# Reading a charged, hydrophobic site one mutation at a time

How does a small protein hold a surface where charges and greasy patches sit side by side? The target is a pentapeptide repeat-containing protein from *Pseudomonas mohnii*. Its site offers positive side chains (Arg23, Lys24, Lys64, Arg104), a negative one amid them (Glu106), and nonpolar ground such as Ala44, Met66 and Val86. A binder has to match each charge with its opposite and still cover the nonpolar parts.

Everything below about structure and binding is computed; none of it has been measured in a laboratory.

Target sequence: MLEGFSLACCDLSYSNLQHCNLRKASLQRSRLNWANLARSMLVATDLLNIEALYANFSDCKINKAMAMSSNFRHSTFLGANINACVLNGSDFTGSDLQPSTFQRNELYNVILPPGFKPFRIDYSSPPDPDVTP

The binder is a 94-residue miniprotein whose five strands and connecting loops supply the contacts.

Starting binder sequence: SDDDDFVDNGRYGFIFDSEYDGEDVVVIVLIRRLSGDDYLARIVWFADDGRVVKRIVERITRREARRLVRRILRYARRRGWDEDSDDFNKYRYR

Modelled complex:
């Protein structure tokens, strides 16, 4: 059980983190390249500035997570729930981004795979200004 | 204490449950320092169905950013939310 653990600035590349409870954990600035996080709970998890090349997030529950400025290139999110997260500045190039749910996420300056379209709902608020780094 | 200085250290975020016009929402607040006394605040209220019911993007002063953070923390205290609750989440960045 890794709930609430500080795993910041760790090299967790190639790690088997399947079925892990990472609720309230911090992985900030960690490397997760080739890590297997399938079916893990990433609720209120701090994923700021992570590097997760070729990582497996299939069937993860990713809610209320801070995942700003993160590298998810070539990762997979097949069947994941991704909701109420901050994804600003993150890169999903080459990822298999086929989540089961994808709602209420902040997406400023995010790079999405070609053909992926976030769920669209009518908005009553004004357009946002450009995001700067 | 380190928490008292977090507004002045650059970028901060909050993700918490709330209510807007009788509707359950999740609120995301992002505050980042642009330069000196100049900050950017981004606030969005998302309904359960994914609709954005309100959005604010404003350049604010350090004093205004500190006041905004104090209001958010007061709200969390009034709701009785502690550090282990999923209802209120605080994040810090450099």
């Amino acid at each position: 059980m890794l709930e609430g653990f500080s795993l910041a600035c760790c090299d967790l590349s190639y790690s088997n983190l399947q079925h892990c409870n990472l609720r309230k954990a911090s992985l900030q600035r960690s490397r997760l390249n080739w890590a297997n996080l399938a079916r893990s709970m990433l609720v209120a998890t701090d994923l700021l500035n992570i590097e997760a090349l070729y990582a497996n997030f299939s069937d993860c529950k990713i809610n209320k997570a801070m995942a700003m400025s993160s590298n998810f290139r070539h990762s997979t999110f097949l069947g994941a729930n991704i909701n109420a997260c901050v994804l600003n500045g993150s890169d999903f190039t080459g990822s298999d981004l086929q989540p089961s749910t994808f709602q209420r996420n902040e997406l400023y300056n995010v790079i999405l795979p070609p053909g992926f379209k976030p769920f669209r709902i009518d908005y009553s608020s004004p357009p946002d200004p450009d995001v700067t780094p | 204490s380190d928490d008292d200085d977090f507004v002045d250290n650059g970028r901060y975020g909050f993700i918490f449950d709330s209510e807007y016009d009788g509707e359950d929402v999740v609120v995301i607040v992002l505050i980042r320092r642009l330069s000196g006394d100049d900050y950017l605040a981004r606030i969005v209220w998302f309904a359960d169905d994914g609709r954005v019911v309100k959005r604010i993007v404003e350049r604010i002063t350090r004093r205004e950013a500190r006041r905004l953070v104090r209001r958010i923390l007061r709200y969390a205290r009034r709701r009785g939310w502690d550090e282990d609750s999923d209802d209120f989440n605080k994040y810090r960045y450099r």

Each variant is compared with the running best, which is at first this starting design. Only a variant predicted to bind better replaces it.

## Strand 4 and the nonpolar patch under strand 2

Does V57A strengthen the binder's predicted hold on the target? No, predicted binding stays roughly where it was. Val57, on strand 4, rests against the target's Pro129, and Ala57 has no lasting contact there. The binder's Arg32 also loses its hydrogen bond to the backbone of the target's Thr132. Since losing both changes so little, this edge probably contributes little. The starting design remains the running best.

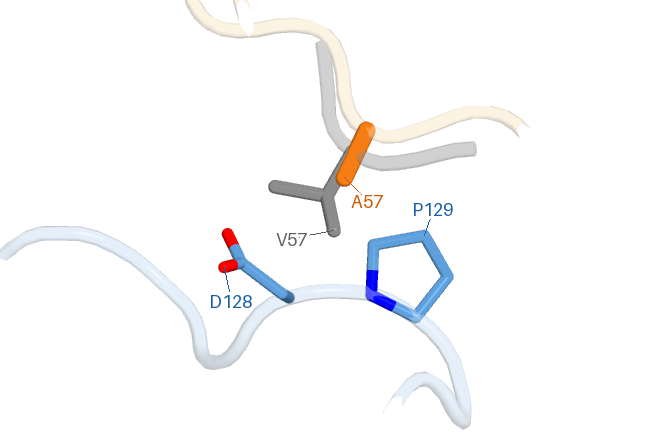
Close-up of V57A, with the old side chain in gray, the new one in orange, and the target's Asp128 and Pro129 in blue. Throughout, dashed lines are the polar contacts of just the one model drawn; the text goes by what most predictions agree on, which may be fewer bonds.

I'd be very thankful if you could tell me whether the L30K + V52M + N89W + R94T variant is predicted to lose or gain affinity relative to the running best. It is predicted to lose affinity, by a large margin. In the running best, Leu30 on strand 2 lies against the target's Met68 and Val86, Asn89 on strand 5 hydrogen-bonds to the target's Lys24, Val52 grazes Ser124 and Ser125, and Arg94 has no lasting contact. The model finds no trustworthy placement for the variant, so its new contacts can't be read. One likely cost is L30K, which puts a charge where a nonpolar side chain met nonpolar neighbors, but the four mutations can't be separated. The running best is unchanged.

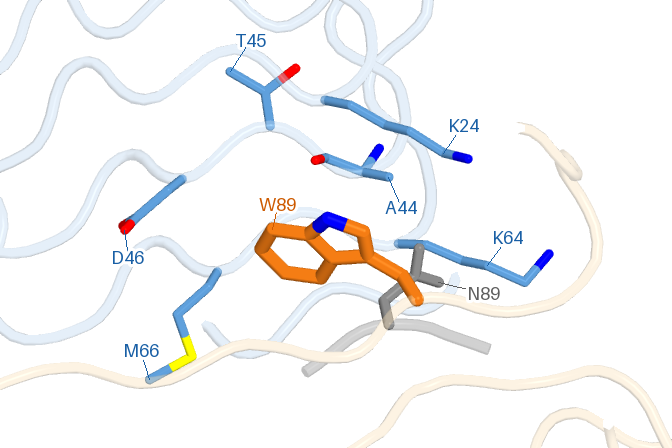
Close-up of N89W, with the target's Lys24, Ala44, Thr45, Asp46, Lys64 and Met66.

Is predicted binding preserved in the L30D + R42Y + E83D + D86Q variant? No, it's reduced. Asp30 keeps contact with the target's Met68 but loses Val86. On strand 3, Arg42 leaves Tyr108, and Tyr42 instead hydrogen-bonds to the target's Glu106. In the loop before strand 5, Asp86 gives up its salt bridge with the target's Arg23 and its backbone hydrogen bond to Lys64; Gln86 rests on Gly4. Asp83 loses the slight touch that Glu83 had on Lys24. The binder also sits differently on the target. Losing the negative charge opposite Arg23 is a plausible part of the cost, though no single mutation is isolated. The variant is set aside.

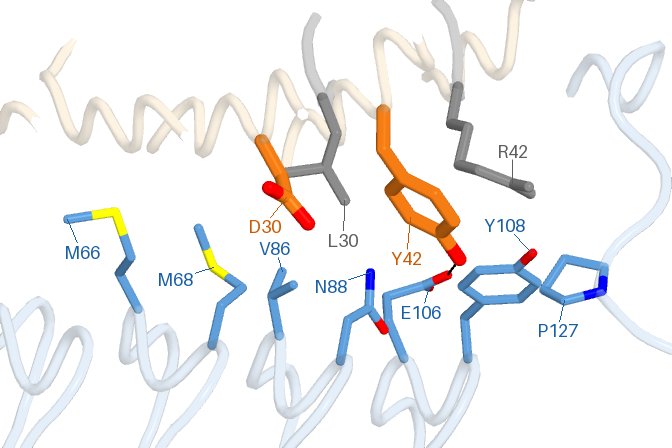
Close-up of R42Y and L30D, with the target's Met66, Met68, Val86, Asn88, Glu106, Tyr108 and Pro127.

## Strands 3 and 4, facing Arg104 and Glu106

Give me a call on V44P + A47K + D48E + R94H: keep, cut, or indifferent? Cut; predicted binding worsens greatly. Val44, mid-strand 3, lies against the target's Glu106, while Pro44 only grazes it. Asp48, in the loop after that strand, has a salt bridge with the target's Arg104; Glu48 merely skims Gln103 and Arg104. Lys47 touches Arg104 as lightly as Ala47 did, and His94 lightly meets Arg29. The binder's Ile28 loses its contact with Glu106 too. Proline fits poorly within a strand, so V44P is a reasonable suspect, but the mutations arrive together. Nothing is carried forward.

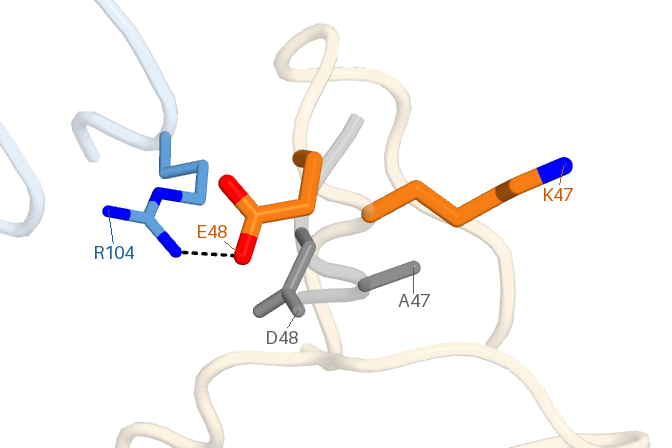
Close-up of D48E and A47K beside the target's Arg104.

After K54I, how well is this binder predicted to bind? Probably less well than before. Residue 54, on strand 4, has no lasting contact with the target either as lysine or as isoleucine. The contacts therefore don't explain the drop, and the cause stays open. The running best keeps Lys54.

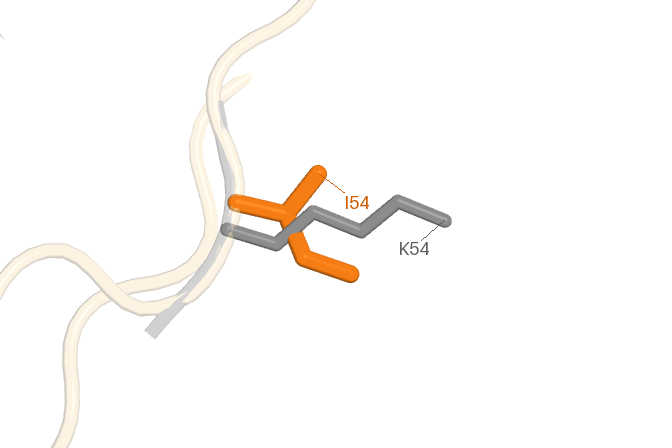
Close-up of K54I, where no target residue is close enough to be drawn.

Should R42E + A47E + R55K + F88Y be avoided? Yes, predicted binding drops sharply. Before the change, Arg42 rests on the target's Tyr108, and Arg55 on strand 4 forms a salt bridge with Glu106 and touches Ser125. Ala47 grazes Arg104, and Phe88 on strand 5 grazes Lys24. The variant has no dependable modelled placement, so what replaces these contacts is unknown. R42E probably hurts by bringing a negative charge toward the negative Glu106, though its share can't be separated from the rest. The starting design still leads.

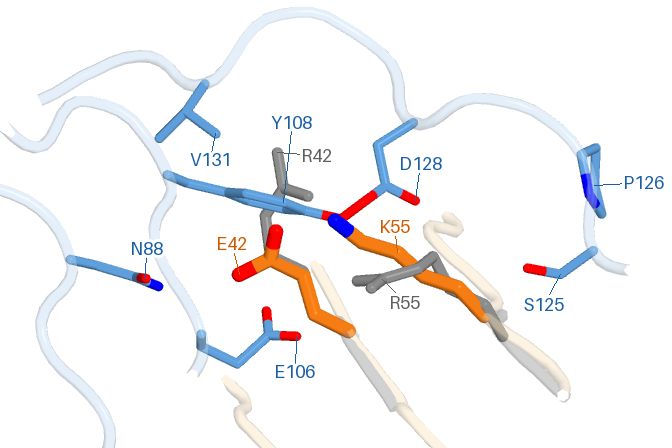
Close-up of R42E and R55K, the variant laid onto the earlier design's pose, with the target's Asn88, Glu106, Tyr108, Ser125, Pro126, Asp128 and Val131.

## Across the sheet, from strand 1 to strand 5

Does D17N + V44I + Y91F + Y93L strengthen the binder's predicted grip on the target? No, predicted binding gets weaker. On strand 1, Asp17 has a salt bridge with the target's Lys64, which Asn17 reduces to a hydrogen bond. Ile44 still lies against Glu106. On strand 5, Phe91 loses Tyr91's hydrogen bond to the backbone of Lys64 but stays on Asp46 and Met66 and adds Ala44, while Leu93 keeps Leu48 and adds Met66. Elsewhere, Val26 and Ile28 lose contacts with Arg104 and Glu106, and Arg32 trades Thr132 for Pro129 and Asp130. The lost negative charge at 17 may matter most, but this variant can't prove it. The running best stands.

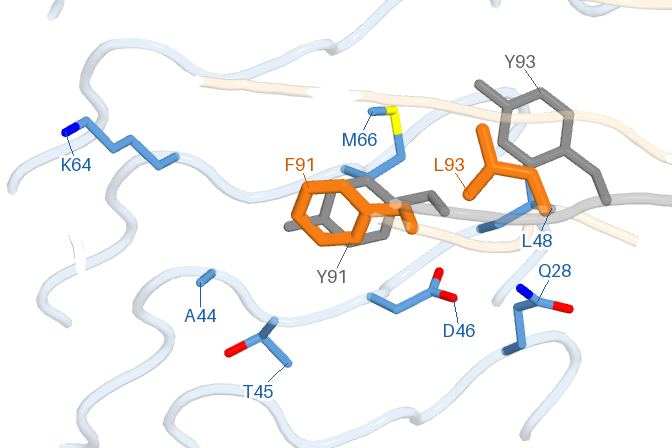
Close-up of Y91F and Y93L, with the target's Gln28, Ala44, Thr45, Asp46, Leu48, Lys64 and Met66.

I'd be grateful to know whether the R42K + F46H + D48Q + V57F variant is predicted to lose or gain affinity relative to the running best. It is predicted to lose affinity, and heavily. Lys42 gains a salt bridge with the target's Glu106, and His46 hydrogen-bonds to Glu106 while staying on Arg104, though it loses Phe46's contact with Asn105. Gln48 drops Asp48's salt bridge with Arg104, and Phe57 moves from Pro129 to Pro126. Meanwhile the binder's Arg55 loses its salt bridge with Glu106, and Val26 and Ile28 lose contacts with Arg104 and Val86. The loss at Arg55 may outweigh the gain at Lys42, but that is an inference from a mixed set. The variant goes no further.

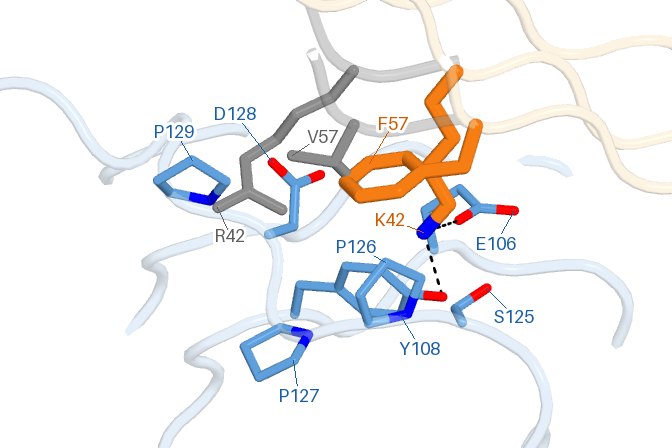
Close-up of R42K and V57F, with the target's Glu106, Tyr108, Ser125, Pro126, Pro127, Asp128 and Pro129.

Is predicted binding preserved in the V52F variant? No, it's reduced. Val52, in the loop before strand 4, only brushes the target's Ser124 and Ser125, and Phe52 has no lasting contact. The larger aromatic side chain finds nothing to hold, yet so slight a lost touch hardly accounts for the decline. Val52 stays.

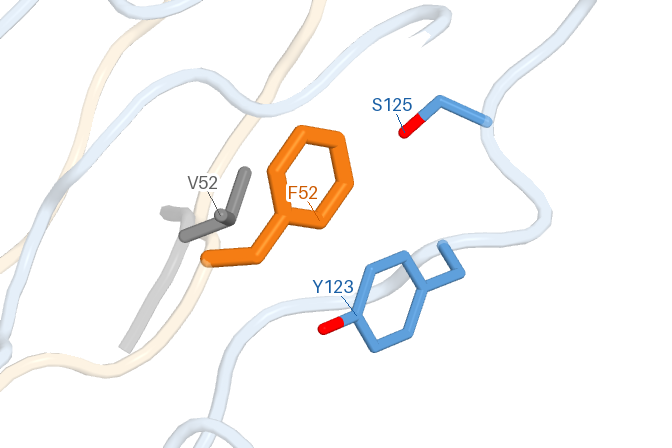
Close-up of V52F, with the target's Tyr123 and Ser125.

## Strand 5 beside Lys24, and the edge of strand 3

Give me a call on N89A: keep, cut, or indifferent? Keep; predicted binding improves. Asn89 hydrogen-bonds to the target's Lys24, whereas Ala89 rests on the target's Ala44. The backbone of the neighboring Phe88 now hydrogen-bonds to Lys24, and Ile15 reaches Ala84. Against that, Arg42 leaves Tyr108, and Asp84 comes near the like-charged Glu3. A small nonpolar side chain probably suits Ala44 better than a polar one. This variant becomes the running best, so Ala89 is carried forward.

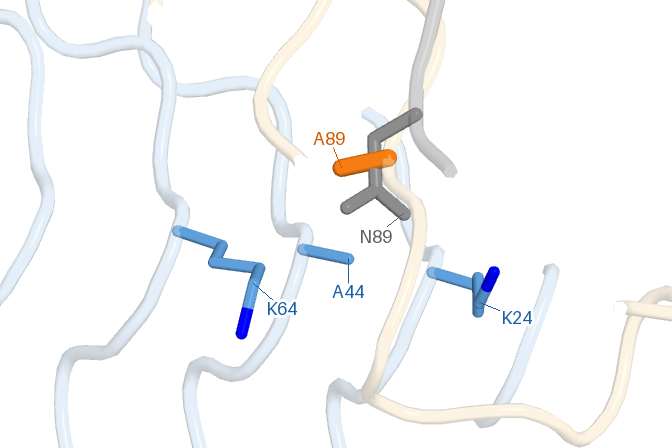
Close-up of N89A, with the target's Lys24, Ala44 and Lys64.

After L40V, how well is this binder predicted to bind? Probably about as well as before. Leu40, on strand 3, barely meets the target's Asp128, while Val40 rests against Pro129. Arg42 shifts from Asp128 back to Tyr108, but Ile28 and Val44 both lose contact with Glu106. Gains and losses seem to cancel. The running best keeps Leu40.

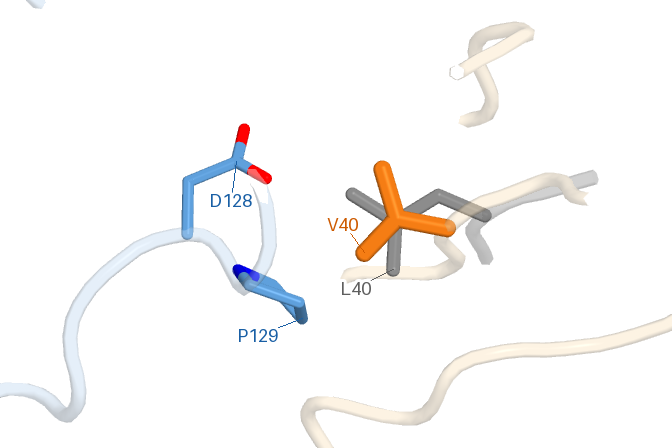
Close-up of L40V, with the target's Asp128 and Pro129.

Should R32M + V44I + V52L + F88K be avoided? Yes, predicted binding falls a long way. Phe88's backbone hydrogen bond to the target's Lys24 disappears, and Lys88 sits near that lysine with the same charge. Met32 loses Arg32's light touch on Asp130, Ile44 stays on Glu106, and Leu52 grazes Ile121 in place of Asp122. The binder shifts on the target, and Ser85 loses its own backbone hydrogen bond to Lys24. Repulsion between the two lysines is a likely contributor, not an isolated cause. The Ala89 design remains the one to beat.

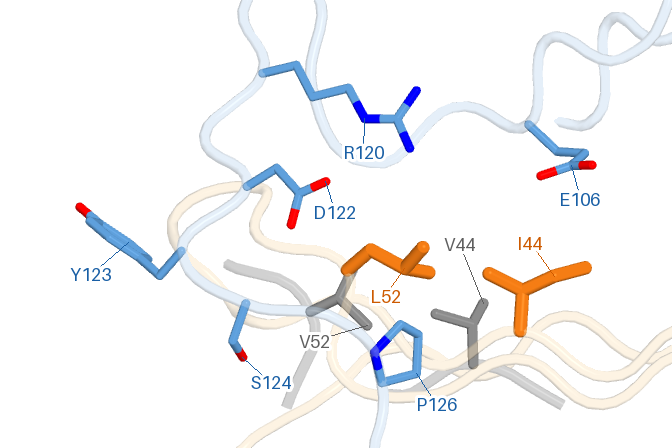
Close-up of V52L and V44I, with the target's Glu106, Arg120, Asp122, Tyr123, Ser124 and Pro126.

## The charged pairs and the strand 5 tyrosines

Does F46Y + D48N + R55E + Y91H strengthen how the binder is predicted to hold the target? No, predicted binding gets much weaker. Arg55's salt bridge with the target's Glu106 is gone, and Glu55 has no lasting contact. Tyr46 keeps Arg104 but not Asn105, and Asn48 replaces a salt bridge to Arg104 with a hydrogen bond. Tyr91's side chain hydrogen-bonds to the backbone of the target's Ala44, Thr45, Lys64 and Met66; His91 keeps only the bond to Lys64. New contacts from Arg42 to Tyr108 and from Asp86 to Lys61 don't rescue the variant. Reversing the charge at 55, near Glu106, is probably costly, though three other mutations come with it. The running best is unchanged.

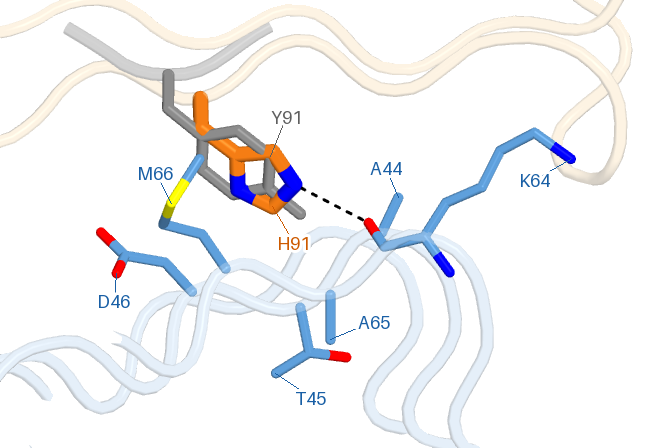
Close-up of Y91H, with the target's Ala44, Thr45, Asp46, Lys64, Ala65 and Met66.

Could you kindly tell me whether the D38V + E83D + D87E + Y91F variant is predicted to lose or gain affinity relative to the running best? Neither gain nor loss is predicted. Residue 38, on strand 3, has no lasting target contact before or after. Asp83 keeps the backbone hydrogen bond to the target's Lys24, and Glu87 grazes Lys64 just as Asp87 did. Phe91 lacks the hydroxyl group, and Tyr91's hydrogen bonds go with it, but the ring stays against Ala44, Asp46, Ala65 and Met66. That retained aromatic contact may be why so little changes. None of the four is carried forward.

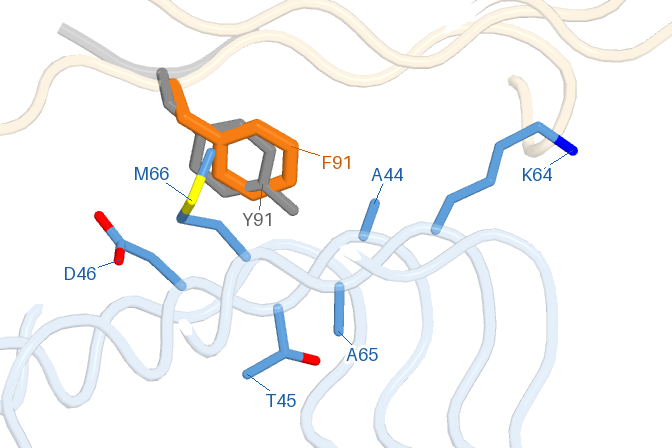
Close-up of Y91F, with the target's Ala44, Thr45, Asp46, Lys64, Ala65 and Met66.

Is predicted binding preserved in the D17W + V52D + E83Q + Y93F variant? No, it's severely reduced. Trp17 only skims the target's Lys64 and Arg104, where Asp17 had a salt bridge with Lys64. Asp52 gains a salt bridge with Arg120, Gln83 keeps its backbone hydrogen bond to Lys24, and Phe93 stays on Leu48 and adds Met66. Arg42 loses Asp128, and Arg55 loses its hydrogen bond to Ser125. Removing the negative charge opposite Lys64 is the likeliest cost, though it isn't tested alone. The variant is dropped.

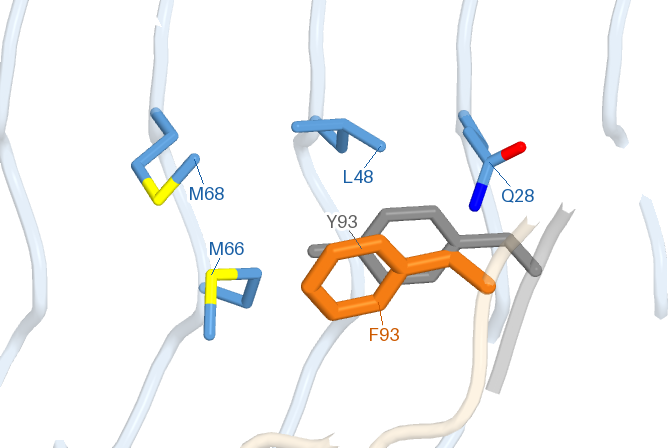
Close-up of Y93F, with the target's Gln28, Leu48, Met66 and Met68.

Give me a call on I28M: keep, cut, or indifferent? Indifferent; predicted binding is flat. Ile28, on strand 2, lies against the target's Val86 and Glu106. Met28 holds Val86, gives up Glu106, and adds Ala84 and Cys85, while Ile15 swaps Ala84 for Val86. One nonpolar side chain seems to do the job about as well as the other. Ile28 stays in the running best.

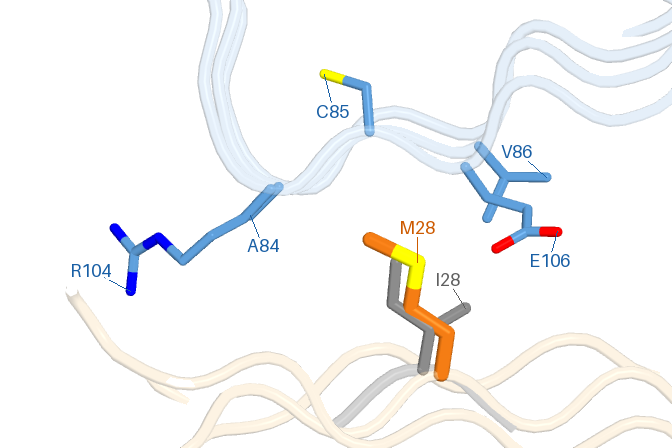
Close-up of I28M, with the target's Ala84, Cys85, Val86, Arg104 and Glu106.

After D38V + D48E + D87N + A89V, how well is this binder predicted to bind? Probably better than before. Val89 stays on the target's Ala44 and adds Lys64. Val38 still has no lasting contact, and Asn87 grazes Lys64 as Asp87 did. Glu48 gives up the salt bridge with Arg104 for a light touch on Gln103 and Arg104. Arg42 returns to Tyr108, leaving Asp128; Ile15 loses Ala84; and Asp84 is no longer close to Glu3. The extra nonpolar surface of Val89 may help, but the gain belongs to the set. All four mutations are carried forward.

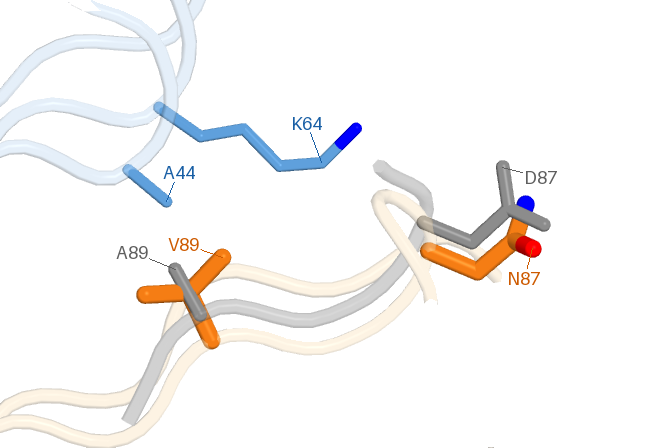
Close-up of A89V and D87N, with the target's Ala44 and Lys64.

This last variant is the overall best, predicted to bind far better than the starting design. It differs from the start by D38V + D48E + D87N + N89V.

Final binder sequence: SDDDDFVDNGRYGFIFDSEYDGEDVVVIVLIRRLSGDVYLARIVWFAEDGRVVKRIVERITRREARRLVRRILRYARRRGWDEDSDNFVKYRYR

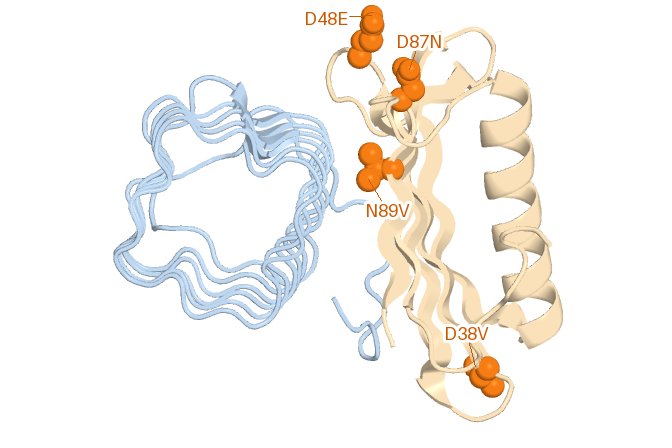
The whole final complex, with the target in pale blue, the binder in pale orange, and the side chains that differ from the start as orange spheres.

## What this target wants from a binder

The predictions favor a small nonpolar side chain at 89, against the target's Ala44. Alanine there helps on its own, and valine appears in the final design, though its separate effect is unknown.

They also favor matched charges. Asp17 faces Lys64, Asp86 faces Arg23, and Arg42 and Arg55 face Glu106. Every variant that changes one of these is predicted to do worse, but always alongside other mutations. Position 48 is more forgiving: glutamate loses the salt bridge with Arg104 and still features in the best design.

Nonpolar side chains suit 28 and 30, near Val86. Isoleucine and methionine perform alike at 28, while both charged replacements at 30 sit in weaker variants. At 91 an aromatic ring looks useful, and the tyrosine hydroxyl may be dispensable, since phenylalanine appears in one flat variant and one weaker one.

What should be avoided? Probably a lysine at 88, close to Lys24, a negative charge at 42 or 55, and proline at 44. Phenylalanine at 52 and isoleucine at 54 each lower predicted binding on their own, for reasons the contacts don't reveal. Trimming Val57 to alanine or changing Leu40 to valine makes little predicted difference.